The target was a four-helix bundle protein from an unclassified Chloroflexota bacterium, and the sequence used may be just one domain of it. The site lay across its helices, where a largely nonpolar patch was bordered by charged side chains.

Target sequence: MDKGLESLKVWQKAMDFVTYSYKNILPVFPDEEKYALTSQLRRALVSIPANIAEGYGRQYFREGIRFGLIARGSLEEVRTYFYLAVRLGYLTEELCAAAISQSVELRRILNGYLKYLEKQLDSKKEVMCLHEDPELYQIEQDFTLTY

The starting design was a helical minibinder of 94 residues: GKSQEELEEEAKQLIIDFIEKNKDNKDEEELKKELEEFIAKMQEVADKLEKLEPSSDLFIGIQVMLAALEQALDDALYEQAKEQVEIYYNAIQQ

Folding the sequences together gives this model.
């Protein structure tokens, strides 16, 4: 079975979101923010897939949930920085709306991933058998959004 | 200075060398040192790549890998960090 982190949909979408943000959002920030807001945004961005990978690598559903929740927190931090950048005049409302749309997509997938892990833990499974669990790799949306 | 292609090959070679050197390494103190040295060397390459092409897929992947390794080292999870280098190498090759 050729399953690994690179086949995990939530990780792929997180990497896509970080790549999108590096290519389209970070370059619009002024040089004076390089070691301030830009640096904080970069940290928050890379933390999303990094924490998904951390939870995946530990191969326990409980750890997957813990690190997935940290990744979700970093995603909300990124969203906050996008809105702040608009208020500061660094980011247009149009570009921000596009970036927020990407973040909403990722949040839906991440919530679906977390819900799946919670379901497995509730059924008293403790160890993820990652290469034998095809549903884990297919999670692309959360159909039960919460506020 | 080095070209982007030369830096990208240097980064890939650092990953390969680390994996080969440490695949049978069971000594936690030695593994910690190897991880710290790997992170430092990779950060130097990443800093140079940032100056040339901060939005390349490889540079971004390196930044994500380094964040994951730092997290694992903070938690003293050296075997997991070692495995993560291989995972990120495979992911970056796509």
């Amino acid at each position: 079975m050729d399953k690994g982190l690179e086949s995990l949909k939530v990780w792929q979408k997180a990497m896509d979101f970080v790549t999108y943000s590096y290519k389209n959002i970070l370059p619009v920030f002024p040089d004076e923010e390089k070691y301030a807001l830009t640096s904080q945004l970069r940290r928050a961005l890379v933390s999303i897939p990094a924490n998904i990978a951390e939870g995946y690598g530990r191969q326990y559903f409980r750890e997957g949930i813990r690190f997935g929740l940290i990744a979700r927190g970093s995603l909300e931090e990124v969203r906050t920085y996008f809105y702040l950048a608009v208020r500061l005049g660094y980011l247009t409302e149009e570009l921000c709306a596009a970036a927020i749309s990407q973040s909403v997509e990722l949040r839906r997938i991440l919530n679906g991933y977390l819900k799946y892990l919670e379901k497995q833990l509730d059924s008293k499974k403790e160890v993820m058998c990652l290469h034998e669990d095809p549903e884990l790799y297919q999670i692309e949306q959360d159909f039960t959004l919460t506020y | 200075g080095k070209s982007q292609e030369e830096l990208e090959e240097e980064a890939k070679q650092l990953i390969i060398d680390f994996i080969e050197k440490n695949k049978d390494n069971k000594d936690e103190e030695e593994l910690k040192k190897e991880l710290e040295e790997f992170i430092a060397k990779m950060q130097e390459v990443a800093d140079k790549l940032e100056k040339l092409e901060p939005s390349s897929d490889l540079f971004i992947g390196i930044q994500v890998m380094l964040a994951a390794l730092e997290q694992a080292l903070d938690d003293a999870l050296y075997e997991q960090a070692k495995e993560q280098v291989e995972i990120y190498y495979n992911a970056i090759q796509q």

All structures and outcomes described here were computed, so they are plausible predictions that no experiment has checked.

The binder met the target mostly through its third and fourth helices. Each trial made substitutions in the running best, which at first was the starting design.

Trial 1 changed Ser55 to Tyr, in the loop before helix 3, and Gln71 to Arg, within that helix. The serine had rested against target Lys23, while the glutamine had only grazed target Asn51, Glu54 and Phe67. The pair was predicted to be harmless but no improvement, and was not kept. Tyr55 lay against target Tyr22, Arg71 hydrogen-bonded to target Ser47 and touched Asn51, and binder Ala67 settled onto target Val46. These new contacts apparently added little overall.

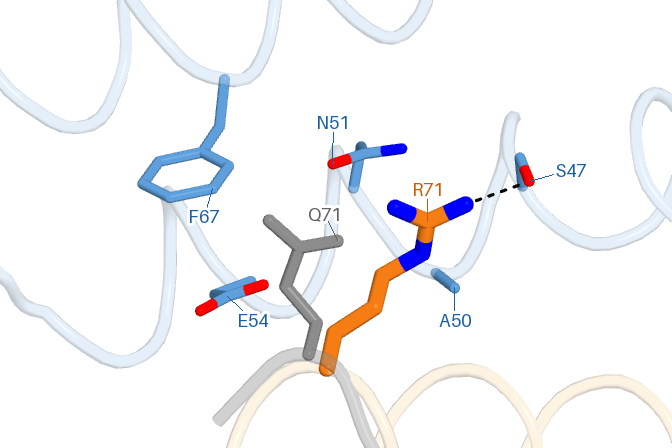
Gln71 to Arg, with the old side chain in gray, the new one in orange, and target Ser47, Ala50, Asn51, Glu54 and Phe67 in blue. The close-ups each come from a single predicted structure, whose polar contacts are dashed; the discussion ignores those that don't recur across predictions.

Trial 2 combined Ile60 to Tyr with Ala67 to Thr, both in helix 3. Ile60 had packed against target Thr19 and Tyr22, and Ala67 had lightly brushed target Val46 and Ala50. This variant was predicted to bind far more weakly. It could not be placed reliably on the target, so its contacts were unknown. Both substitutions added bulk and a hydroxyl group, which may have spoiled a close fit.

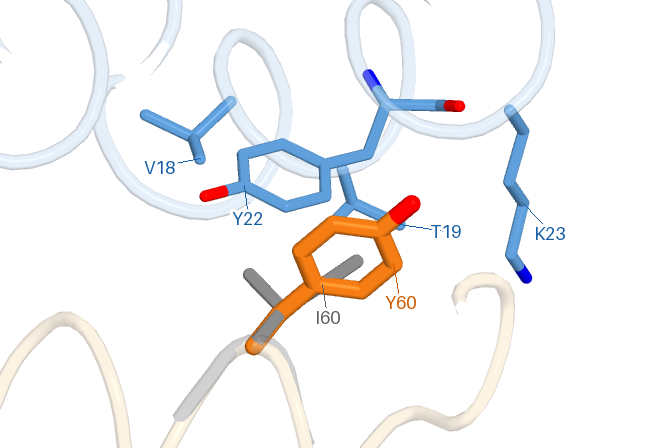
Ile60 to Tyr, overlaid on the earlier design's pose, beside target Val18, Thr19, Tyr22 and Lys23.

Trial 3 changed only Ile60 to Thr, at the same contact with target Thr19 and Tyr22. The substitution was predicted to be very harmful, and no dependable binding arrangement emerged. Threonine keeps isoleucine's branching but is smaller and polar, suggesting that this position needed a well-fitted hydrocarbon side chain.

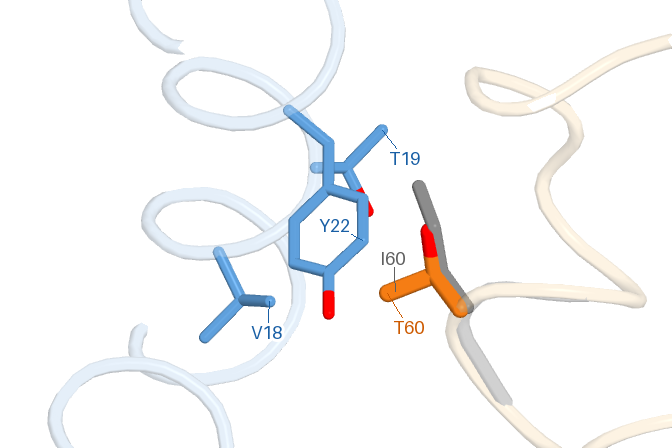
Ile60 to Thr, superimposed on the earlier pose, with target Val18, Thr19 and Tyr22.

Trial 4 paired Phe59 to Val in helix 3 with Leu77 to Met in the following loop. The phenylalanine had leaned on target Tyr22, and the leucine had just reached target Glu54 and Arg58. The design was predicted to bind more weakly, and its placement was uncertain. Losing the contact between aromatic rings was a possible cause, but neither substitution was tested alone.

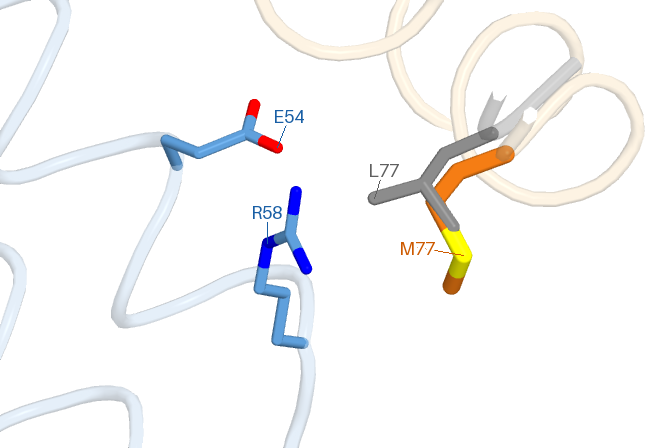
Leu77 to Met near target Glu54 and Arg58.

In trial 5, the substitutions were Val64 to Met in helix 3 and Ile87 to Arg in helix 4. Val64 had nestled among target Met15, Val46, Pro49 and Ala50, while Ile87 had touched target Leu5. Together they were predicted to be very harmful, leaving no trustworthy picture of the complex. Methionine may have been too long for the hollow that valine filled, and arginine may have brought an unwelcome charge to a nonpolar contact.

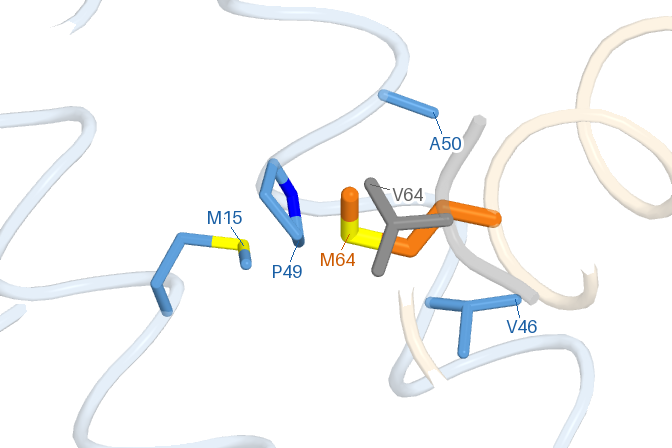
Val64 to Met among target Met15, Val46, Pro49 and Ala50.

Trial 6 introduced Ile60 to Tyr and Ile87 to Tyr, replacing the side chain against target Thr19 and Tyr22 and the one against target Leu5. The variant was predicted to bind more weakly, with no well-defined position on the target. A large ring may have fitted poorly in place of either isoleucine. The loss was smaller than in trial 2, which also carried Tyr60, and the contacts did not explain why.

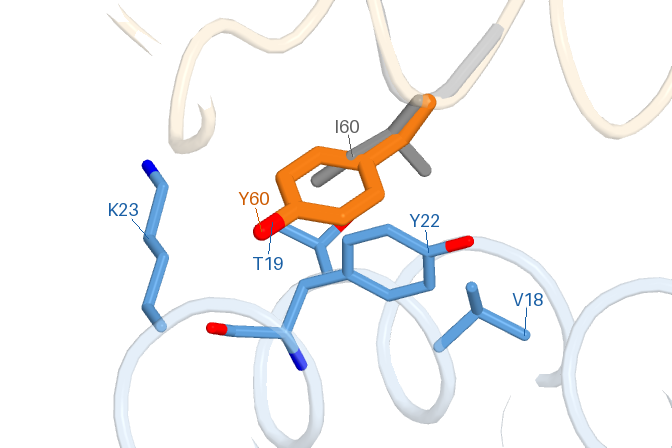
Ile60 to Tyr, laid onto the earlier pose, with target Val18, Thr19, Tyr22 and Lys23.

Trial 7 changed binder Glu50 to Ala in helix 2 and Ala67 to Ser in helix 3. The glutamate had formed a salt bridge with target Arg42, and the alanine had skimmed target Val46 and Ala50. This combination was predicted to be harmful, and its contacts could not be assigned. The cost could have come from removing the charge pair, putting a hydroxyl beside nonpolar groups, or both.

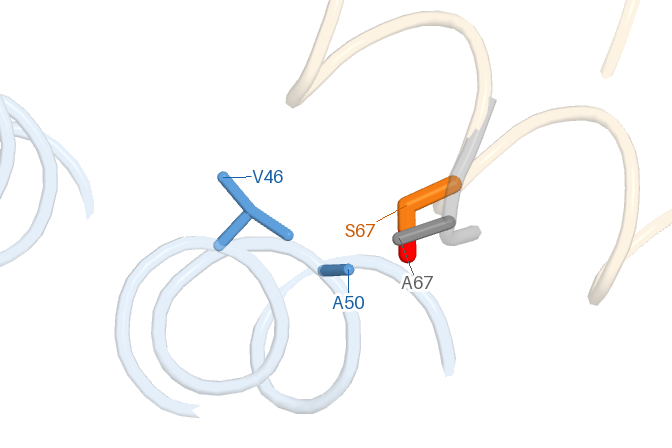
Ala67 to Ser next to target Val46 and Ala50.

Trial 8 tested Ser55 to Tyr alone, replacing the loop residue that touched target Lys23. The design was predicted to bind about as tightly as the running best, which stayed unchanged. As in trial 1, Tyr55 met target Tyr22 and binder Ala67 met target Val46. The similar outcomes suggested that Arg71 had also been roughly neutral.

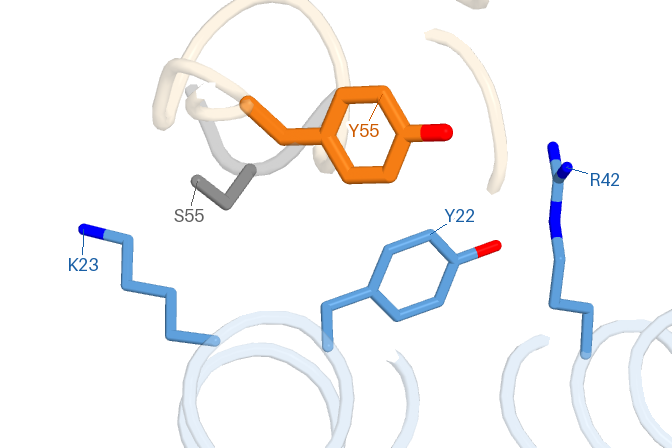
Ser55 to Tyr with target Tyr22, Lys23 and Arg42.

Trial 9 changed Gln71 to Asn, where the glutamine had made glancing contact with target Asn51, Glu54 and Phe67. It was predicted to be harmful, and the binder's orientation became unclear. Asparagine carries the same amide on a shorter chain and is less comfortable in helices. Since the long, helix-friendly arginine had been tolerated, reach or helix stability may have mattered here.

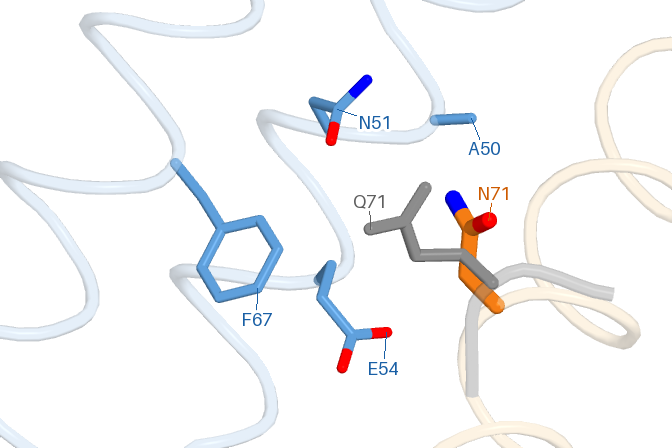
Gln71 to Asn beside target Ala50, Asn51, Glu54 and Phe67.

The substitution in trial 10 was Val64 to His, at the position surrounded by target Met15, Val46, Pro49 and Ala50. The resulting binder was predicted to bind much more weakly and had no convincing docked arrangement. Histidine is larger and more polar than valine, so it probably suited this small, greasy hollow poorly. A size limit would also fit the methionine result in trial 5.

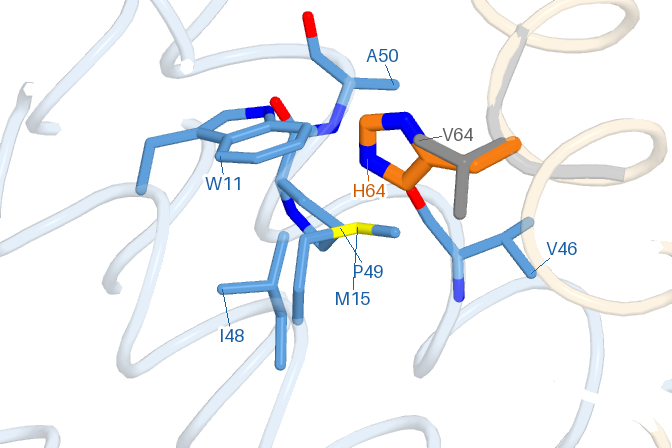
Val64 to His, overlaid on the earlier pose, amid target Trp11, Met15, Val46, Ile48, Pro49 and Ala50.

Trial 11 combined Asp75 to Lys in helix 3 with Gln80 to Glu in helix 4. Asp75 had formed a salt bridge with target Arg58 while lying near the like-charged Glu54. Gln80 had hydrogen-bonded to that glutamate and rested on that arginine. The pair was predicted to be harmful, and the new geometry was unresolved. With opposite target charges side by side, each substitution may have introduced repulsion, lysine with Arg58 and glutamate with Glu54.

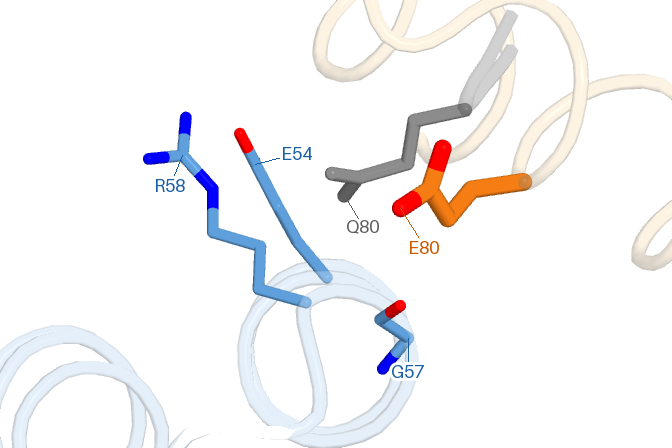
Gln80 to Glu near target Glu54, Gly57 and Arg58.

Trial 12 joined Ser55 to Tyr with Tyr88 to Phe in helix 4. Ser55 had touched target Lys23, and Tyr88 had lain against target Leu5 and Ala53. This design was predicted to bind more tightly and became the running best, carrying both substitutions forward. Tyr55 again met target Tyr22, while Phe88 contacted target Trp11 and Ala53. Because Tyr55 alone had been neutral, Phe88 likely made the difference, by itself or in partnership with it. Dropping the hydroxyl may have let the ring sit more comfortably on a nonpolar surface.

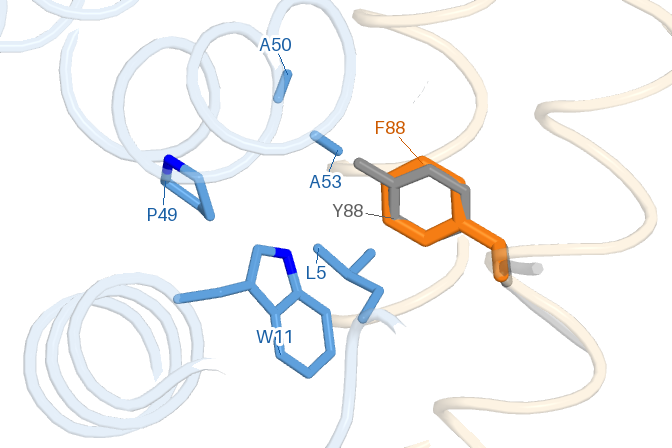
Tyr88 to Phe with target Leu5, Trp11, Pro49, Ala50 and Ala53.

Trial 13 changed Asn90 to Pro, late in helix 4, and Gln94 to Trp, at the binder's C terminus. In the running best, Asn90 had grazed target Glu6, and Gln94 had held no consistent contact. The substitutions were predicted to be helpful, and both were kept. Pro90 still only brushed Glu6 and Trp94 found no lasting partner, so their own contacts did not explain the gain. Nearby, binder Ile87 gained contact with target Tyr56, and binder Ala91 with target Leu5, perhaps because the end of the helix settled differently.

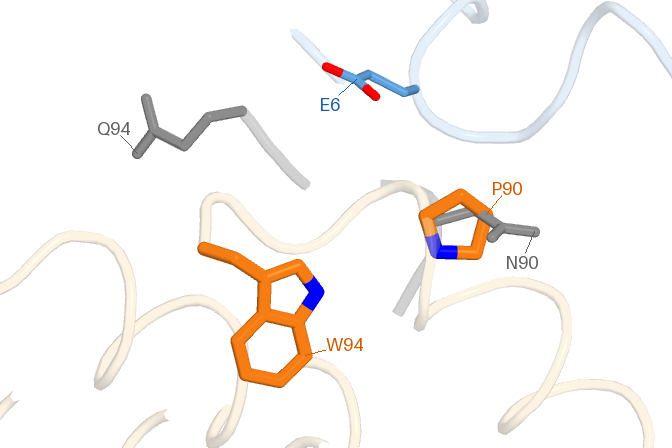
Asn90 to Pro and Gln94 to Trp, shown with target Glu6.

Trial 14 paired Asp57 to Gln in helix 3 with Pro90 to Asn. The aspartate had made a salt bridge with target Lys23, and the proline had been in faint contact with target Glu6. Compared with the running best, the variant was predicted to bind more weakly, and it was dropped. Gln57 merely skimmed target Thr19, while Asn90 kept the faint Glu6 contact. The lost salt bridge was a plausible cause, although removing the proline could also have contributed.

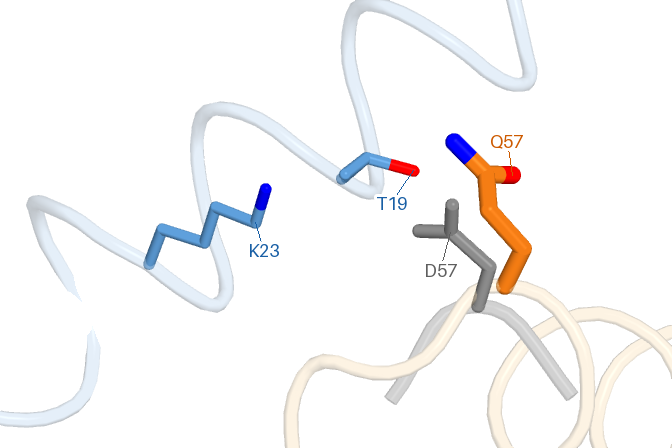
Asp57 to Gln beside target Thr19 and Lys23.

Trial 15 changed Gln84 to Leu in helix 4, where the glutamine had hydrogen-bonded to the backbone of target Ala53. This substitution was predicted to be helpful and was retained. Leu84 packed against target Glu54 instead. Leucine favors helices and can cover the hydrocarbon part of a glutamate, which may have outweighed the lost hydrogen bond.

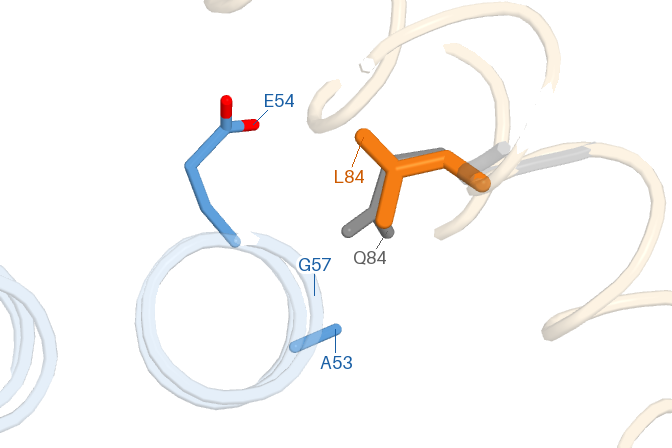
Gln84 to Leu with target Ala53, Glu54 and Gly57.

The best design overall came from trial 15 and carried Ser55 to Tyr, Gln84 to Leu, Tyr88 to Phe, Asn90 to Pro and Gln94 to Trp. It was predicted to bind far more tightly than the starting design, with a confidently modelled interface.

Final sequence: GKSQEELEEEAKQLIIDFIEKNKDNKDEEELKKELEEFIAKMQEVADKLEKLEPYSDLFIGIQVMLAALEQALDDALYEQAKELVEIFYPAIQW

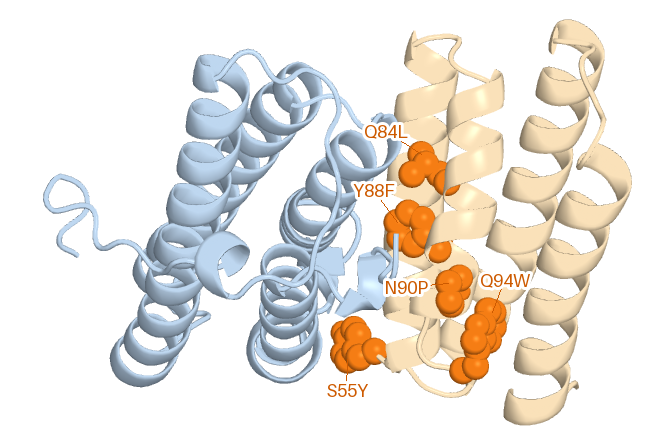
The whole final complex, with the target in pale blue, the binder in pale orange and the side chains that differ from the start as orange spheres.

For this target, the predictions favored a closely fitted nonpolar center. On binder helix 3, that meant isoleucine at 60 against target Thr19 and Tyr22, and a compact valine at 64 among target Met15, Val46, Pro49 and Ala50. On helix 4, it meant Leu84 against target Glu54, with Ile87, Phe88 and Ala91 covering target Leu5, Trp11, Ala53 and Tyr56. Binder Tyr55 ended up against target Tyr22, Lys23, Leu26 and Pro27, though it had brought no gain alone, and Pro90 and Trp94 were supported only as a pair.

Around that center, the predictions favored acidic side chains at binder positions 50, 57 and 75, facing target Arg42, Lys23 and Arg58 respectively, and a long side chain such as glutamine at 71. The clearest things to avoid were threonine at 60, histidine at 64 and asparagine at 71, each tested alone. Paired substitutions argued more tentatively against removing the salt bridges, shrinking Phe59, or putting larger or more polar side chains at binder positions 60, 64, 67 and 87.